The binder covered a surface of the target where a greasy face of helices meets a glycine-containing loop, with charged side chains around the rim. The target was an XRE family transcriptional regulator from Desulfobacula sp., and the binder was a nanobody. All structures and changes in binding described here were computed, and none was confirmed by measurement.

Target sequence: MFDLVLDKALSKCGSSKALAIEIGKSPSEITKFRSGEAGFKIEHIEKLIKISGLIIAPADKEAKLKTALKIMSELFIEESKNQP

Starting nanobody: QVQLVESGGGLVQAGGSLRLSCAASGAIDSILQMTWFRQAPGKEREFVAAVILSFGVTTYLPSVKGRFTISRDNAKNTVYLQMSSLKPEDTAVYYCGGNKEFIGPRGGNADYWGQGTQVTVSS

Structure prediction before any mutation:
């Protein structure tokens, strides 16, 4: 299982290329982010959350970001265990 | 330009504790995330723990969760790794890395790297 936030955003946009356009990145930057080779700035994480349509509690912006970052970090760790 | 310097490594008996430090200097306002990695001889570098500085979000490798704690002191621009209940399998060179962006642990990648500090846990 990959990042739930990223997977939902991809689903909403229909492709990596479309998602890249929506958040102001290139398709290769999306690929590198998924693989852990490169990172995203907080402003791009905010755009991913918005596009994903996920309702993340708490409603406060900063707490929402903290929650999303924790979820994404935990999912990345689970993925690294599946790819020795 | 950011410089990272690790310290606090050493030799310790199994069950013991050590506290590693990663002191940051230079253009440190640009760093979003600090990560501890470790590398044992003949093995790939592996993620140990990370903190997203402005949000205080911490993340741990499952095998160290509950034994290691990552923390920071903003006044000293230093990130710590408190290691307890140490096991021989924790023996490695420990590196701190700094990133300007949020990055997943799998790639083992960082914008800035320290030199590393040796931790040896004897049985």
């Amino acid at each position: 299982m990959f990042d739930l936030v990223l997977d939902k955003a991809l689903s909403k946009c229909g492709s990596s290329k479309a998602l890249a356009i929506e958040i102001g990145k290139s398709p290769s930057e999306i690929t590198k982010f998924r693989s852990g080779e490169a990172g995203f700035k907080i402003e791009h994480i905010e755009k991913l959350i918005k596009i994903s349509g996920l309702i993340i509690a708490p409603a406060d912006k900063e707490a929402k970001l903290k929650t999303a970052l924790k979820i994404m970090s935990e999912l990345f760790i689970e993925e690294s265990k599946n790819q020795p | 330009q950011v410089q990272l310097v690790e310290s606090g490594g050493g030799l310790v008996q199994a069950g013991g504790s050590l506290r590693l430090s990663c002191a940051a200097s230079g253009a440190i306002d640009s760093i979003l995330q600090m990560t501890w990695f470790r590398q044992a001889p003949g093995k790939e570098r592996e993620f140990v723990a990370a903190v997203i500085l402005s949000f205080g979000v911490t993340t741990y490798l499952p095998s160290v969760k509950g034994r290691f704690t990552i923390s920071r002191d903003n006044a000293k621009n230093t990130v710590y790794l408190q290691m307890s209940s140490l096991k021989p399998e924790d023996t490695a060179v420990y590196y701190c890395g700094g990133n300007k962006e949020f990055i997943g642990p799998r790639g083992g990648n960082a914008d800035y790297w320290g030199q590393g500090t040796q931790v040896t846990v004897s049985s």

Numbering runs sequentially along each chain, not by an antibody scheme. At the start, the binder's CDR2 lay against the target's helices, with F55 on I42, E62, L65, K66 and L69. CDR3 followed the target's loop from G36 to K41, and its F102 sat among nonpolar side chains while hydrogen bonding, backbone to backbone, with target F40. Each variant was built on the working design, the best so far, and compared with it.

The model suggested that I52F, I103F and N109L together left affinity lower than before. Binder I52 had touched target L69, I103 had lain along the loop, and N109 had hydrogen bonded to the backbone of target E37. No reliable pose emerged, so the loss could not be traced to any one substitution.

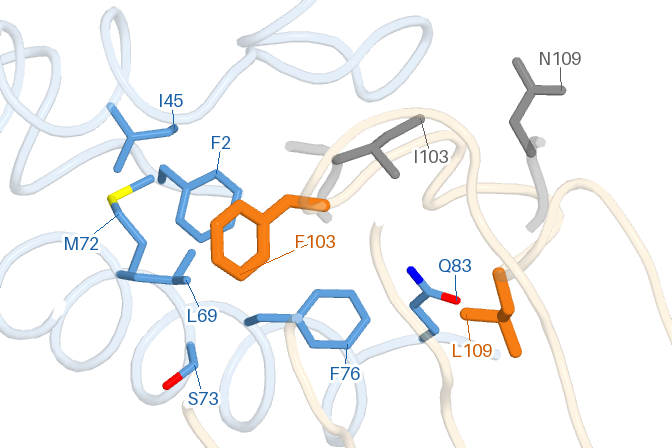
I103F and N109L with target residues including L69, M72 and F76; close-ups show old side chains in gray, new ones in orange and target residues in blue. Only one of the repeated predictions is pictured each time, with dashes for its possible hydrogen bonds; the text follows the consensus of the predictions, so the two can differ.

Next came V57Y, T59H and R106H, and the predicted hold on the target was looser. Binder V57 had rested on target K66 and K70, T59 on S73 and I77, and R106 had hydrogen bonded to Q83. The new rings may have fitted poorly, but the pose was too uncertain to tell.

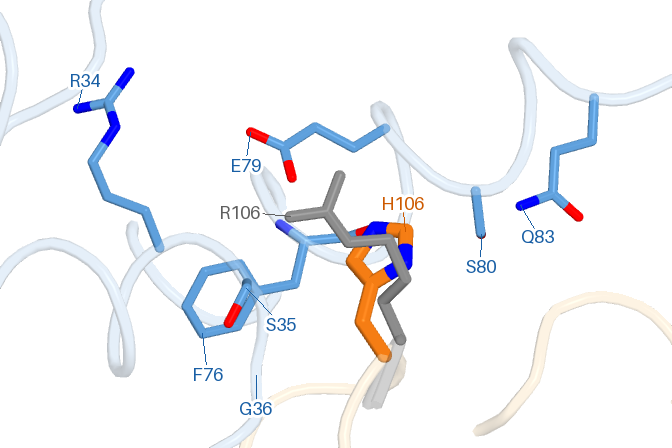
R106H with target R34, S35, S80 and Q83.

The binder bearing E101D was predicted to stick better and became the working design. The shorter CDR3 acid touched the same target residues, G39, F40 and K41. Nearby, binder P105 gained target S73, while R106 left S35 and Q83 for G36 and a hydrogen bond to the F33 backbone. Shortening one side chain may have let the whole CDR settle differently.

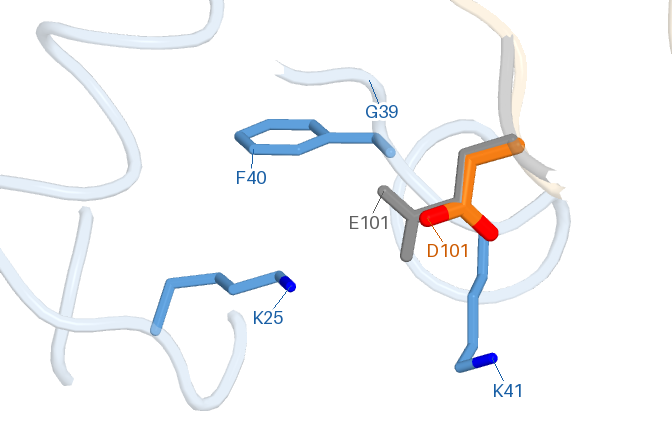
E101D with target G39, F40 and K41.

With L32E, S54T and R106A, the modelled complex seemed far more loosely bound. L32E put a charge where CDR1 had met nonpolar target I42, S54T altered a residue grazing target E62, and R106A removed a side chain that had reached the target's backbone. Without a trustworthy pose, these effects could not be separated.

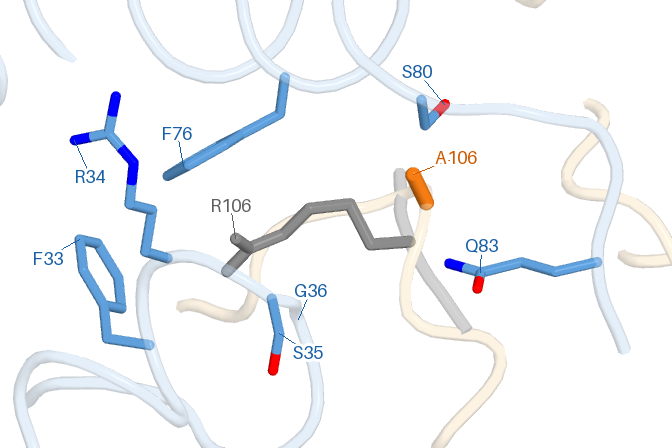
R106A with target F33, R34, G36 and F76.

Consider G104F, which raised predicted affinity and was carried forward. The CDR3 glycine had only brushed target S73 and F76, whereas the phenylalanine nestled against L6, F33, R34 and M72. Covering this largely nonpolar patch probably outweighed the contacts lost elsewhere, including that of binder F102 with target F76.

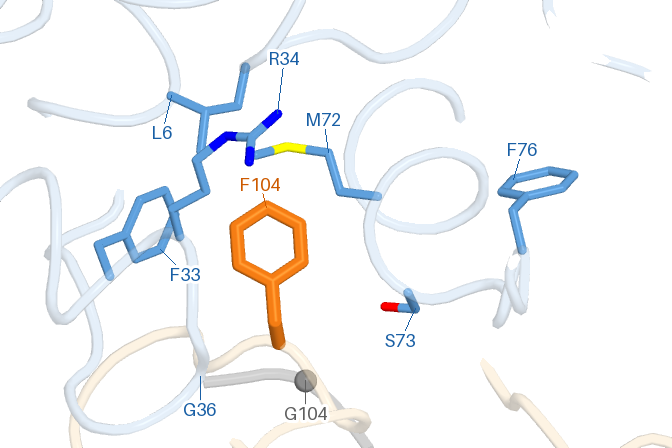
G104F with target L6, F33, R34 and M72.

Engineered into the working design, I103N greatly loosened predicted binding. Isoleucine had covered target G36, A38 and G39; asparagine kept only G39, hydrogen bonding to its backbone. Binder D101 gained a salt bridge to target K41, and F102 lost I45. New polar bonds must pay for the water they displace, and these apparently could not replace nonpolar cover of the loop.

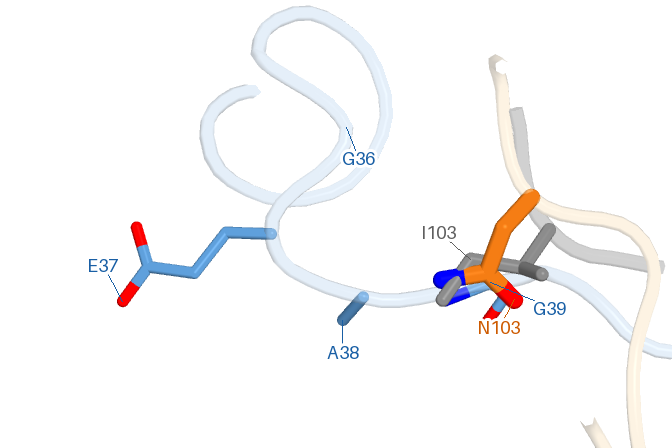
I103N with target G36, A38 and G39.

The model suggested that D101M, R106G and G108N left affinity far lower. Methionine kept the contacts with target G39, F40 and K41 but removed the negative charge beside that lysine. Glycine 106 gave up a hydrogen bond to the backbone of target R34, and position 108 had no lasting contact in either form. Any of the three could have contributed.

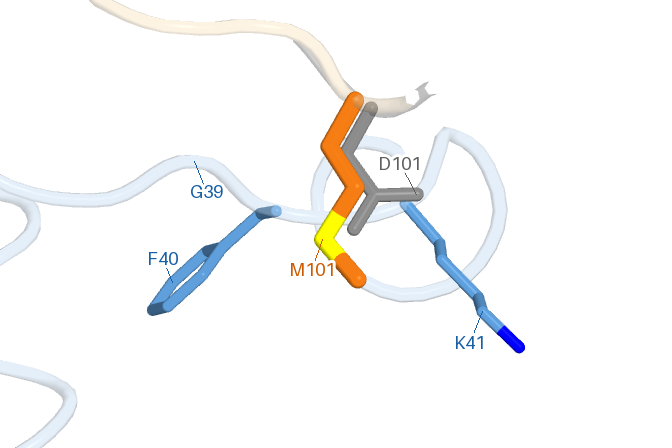
D101M with target G39, F40 and K41.

The next substitution was T59A, and the predicted hold was much looser. The CDR2 threonine had touched target S73 and E74, while alanine reached only S73. So small a contact change hardly explained the drop, though a branched threonine may also help brace its own strand.

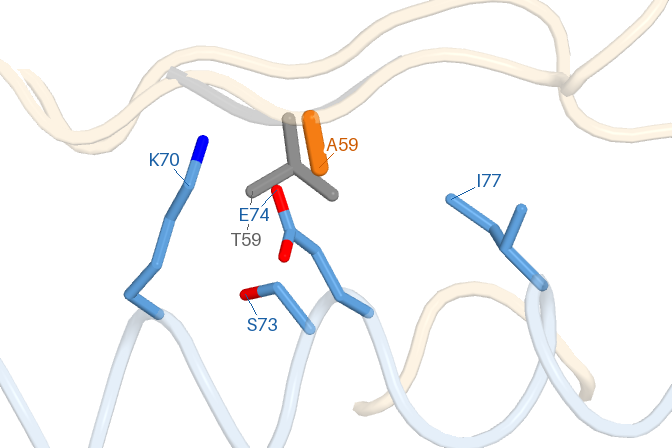
T59A with target S73 and E74.

The binder bearing I103V, R106G and N109Y was predicted to stick about as well as the working design and was not kept. Valine retained target G36 and G39, glycine again lost the bond to target R34, and tyrosine lay against target E37 in place of asparagine's hydrogen bond. Either all three mattered little, or gains and losses cancelled.

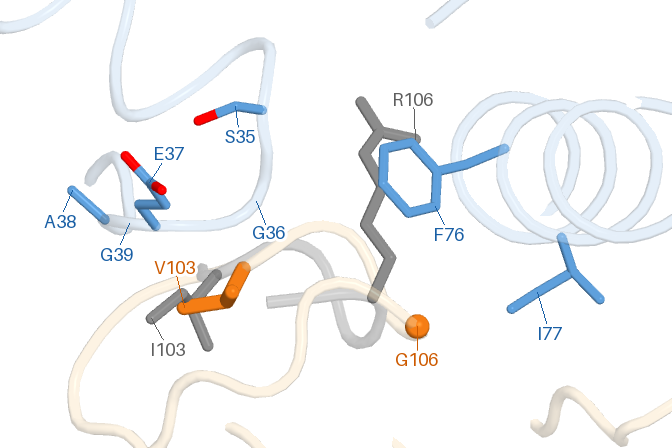
I103V and R106G with target S35, G36, G39 and F76.

With S54R, I103V and N109Y, the modelled complex seemed far more tightly bound, and all three were carried forward. In CDR2, arginine formed a salt bridge with target E62, which serine had scarcely reached. Binder V103 touched target G36, and Y109 again lay on E37. The charge pair was a plausible contributor, but this variant also differed from the previous one in keeping R106, so S54R could not take sole credit.

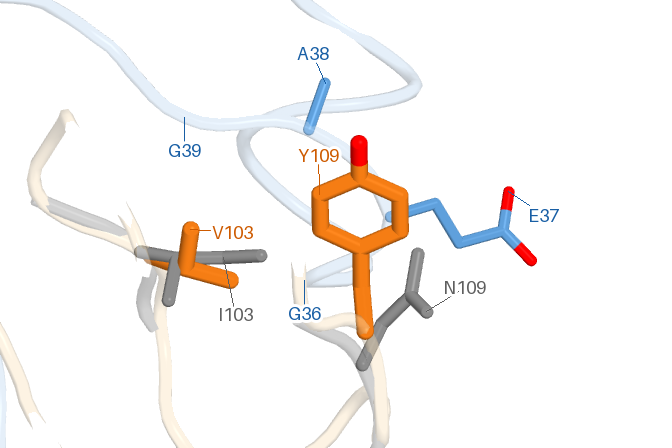
I103V and N109Y with target G36, E37 and G39.

Then came F55L, which lowered predicted affinity. Leucine kept target E62, L65 and K66 but lost I42 and L69, and neighbouring binder R54 lost its salt bridge. The larger ring seemed necessary to span this stretch of the helices, and perhaps to position the arginine.

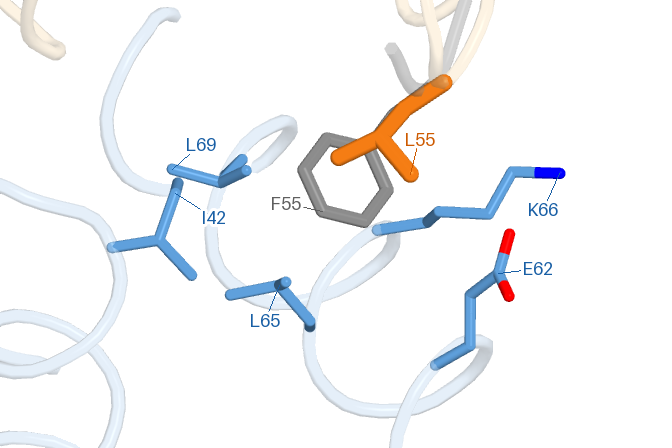
F55L with target I42, E62, L65, K66 and L69.

Introduced into the working design, F104R greatly loosened predicted binding. Arginine made a salt bridge with target D3 and a hydrogen bond to the R34 backbone, but abandoned L6 and M72. As at binder position 103, polar bonds appeared to be a poor trade for nonpolar packing.

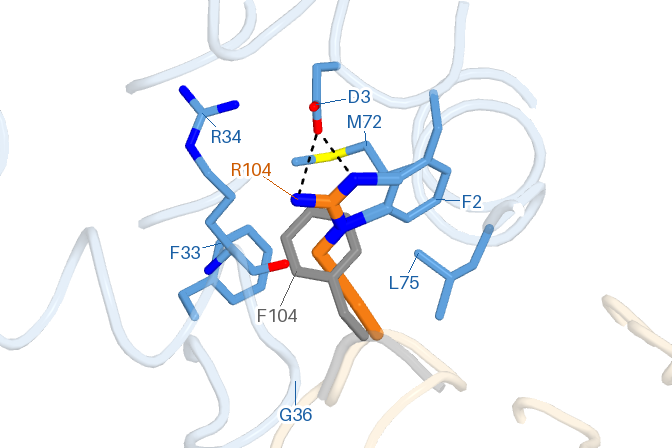
F104R with target D3, F33, R34 and M72.

The model suggested that F104W left affinity far lower than before. Tryptophan kept target D3, L6, F33 and M72 but lost R34, while binder R106 lost both target M1 and its bond to the R34 backbone. Aromatic character alone was evidently insufficient, and the bulkier ring may have unsettled its neighbours.

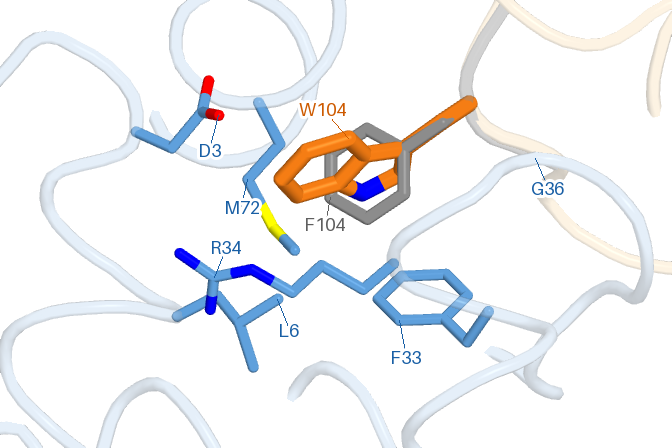
F104W with target D3, L6, F33, R34 and M72.

The substitution G107P followed, and the predicted hold was much looser. The CDR3 glycine had skimmed target S35 and G36, whereas proline made no consistent contact. Binder R106 lost target M1, while F47 and T59 gained target I77 and P62 gained K81. Proline restricts the backbone, so it may have reshaped CDR3 and shifted the binder.

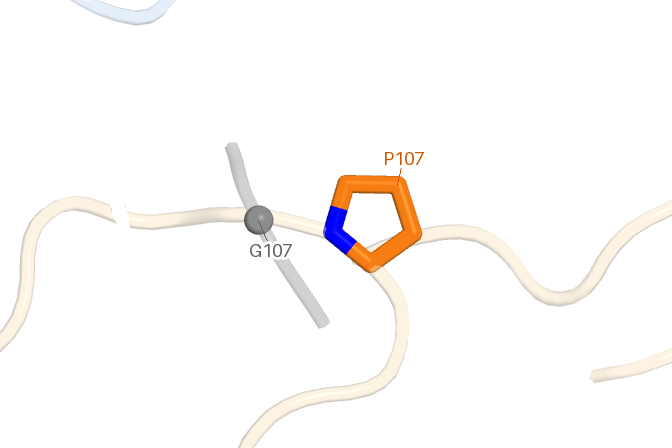
G107P, with the old binder laid onto the new pose and no target residue close enough to be drawn.

The binder bearing F102L was predicted to stick far worse. Phenylalanine had sat against target F33, L69 and M72, beside its own backbone bond to F40. The variant could not be placed with confidence. Since leucine can make the same backbone bond, the ring's size and shape were probably what mattered.

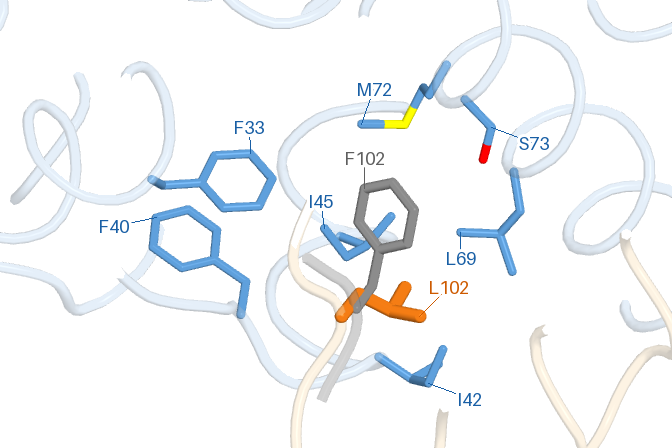
F102L with target F33, F40, L69 and M72.

With I52L, F102W and F104K, the modelled complex seemed far more loosely bound. These reshaped the binder's contact with target L69, enlarged the ring beside target F33, and put a charge at the patch around target L6 and M72. No dependable pose resulted, so blame could not be assigned, although the lysine echoed F104R.

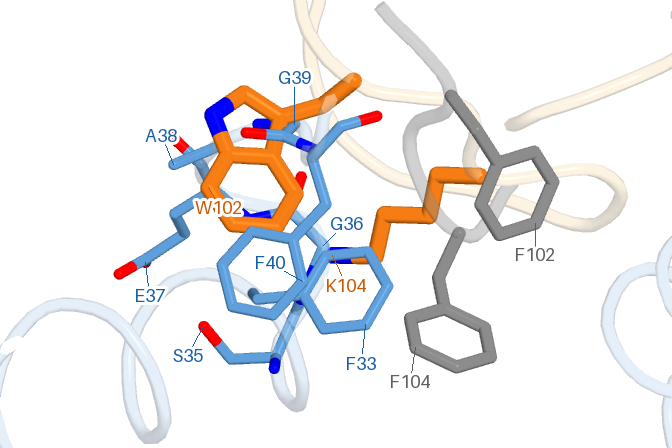
F104K and F102W, with the variant laid onto the earlier design's pose, beside target F33, G36 and F40.

Consider Y109R, which lowered predicted affinity. Like tyrosine, arginine lay against target E37, but it formed no salt bridge despite the opposite charges. Elsewhere, binder T59 gained target E74. The contacts did not explain the loss, though a flat ring may suit this spot better than a flexible chain.

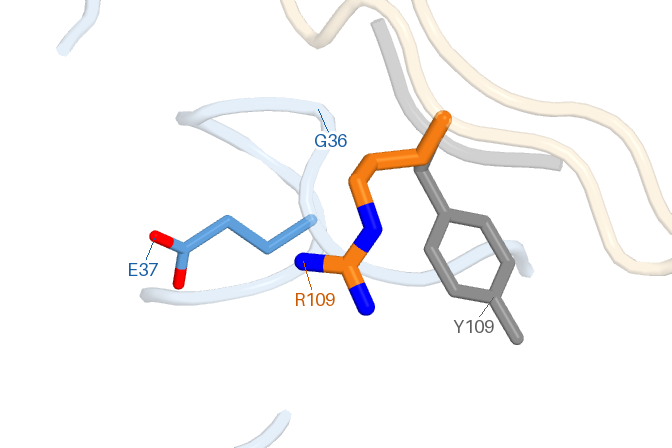
Y109R with target G36 and E37.

The best design overall carried S54R, E101D, I103V, G104F and N109Y. It was predicted to bind far better than the start, with a confidently modelled interface.

Final nanobody: QVQLVESGGGLVQAGGSLRLSCAASGAIDSILQMTWFRQAPGKEREFVAAVILRFGVTTYLPSVKGRFTISRDNAKNTVYLQMSSLKPEDTAVYYCGGNKDFVFPRGGYADYWGQGTQVTVSS

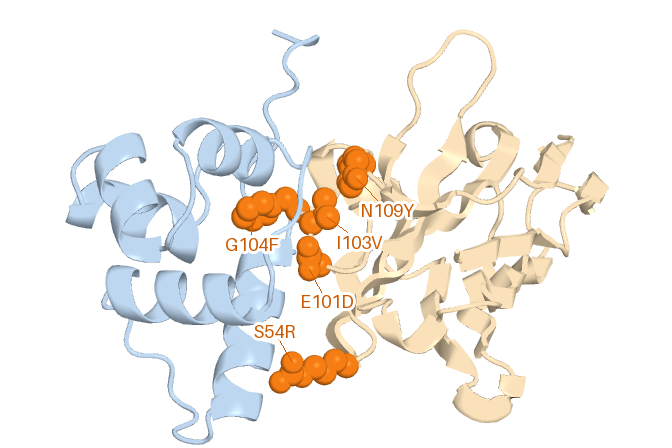
The whole final complex, with the target pale blue, the binder pale orange and the side chains that differ from the start as orange spheres.

For this target, the predictions favor a binder built around three phenylalanines: F55 across target I42, L65 and L69; F102 against target F33, L69 and M72; and F104 on target L6, F33 and M72. Along the target's loop they favor a short acid at binder position 101, a branched nonpolar residue at 103 and tyrosine over arginine at 109. They also favor keeping binder T59 and G107. Binder R54 paired with target E62, and R106 bonded to the target's R34 backbone, both belonged to the best design, though neither was tested alone. The changes to avoid, by these predictions, are shrinking the rings at 55 or 102, enlarging the one at 104, placing proline at 107, and trading nonpolar packing at 103 or 104 for a hydrogen bond or salt bridge.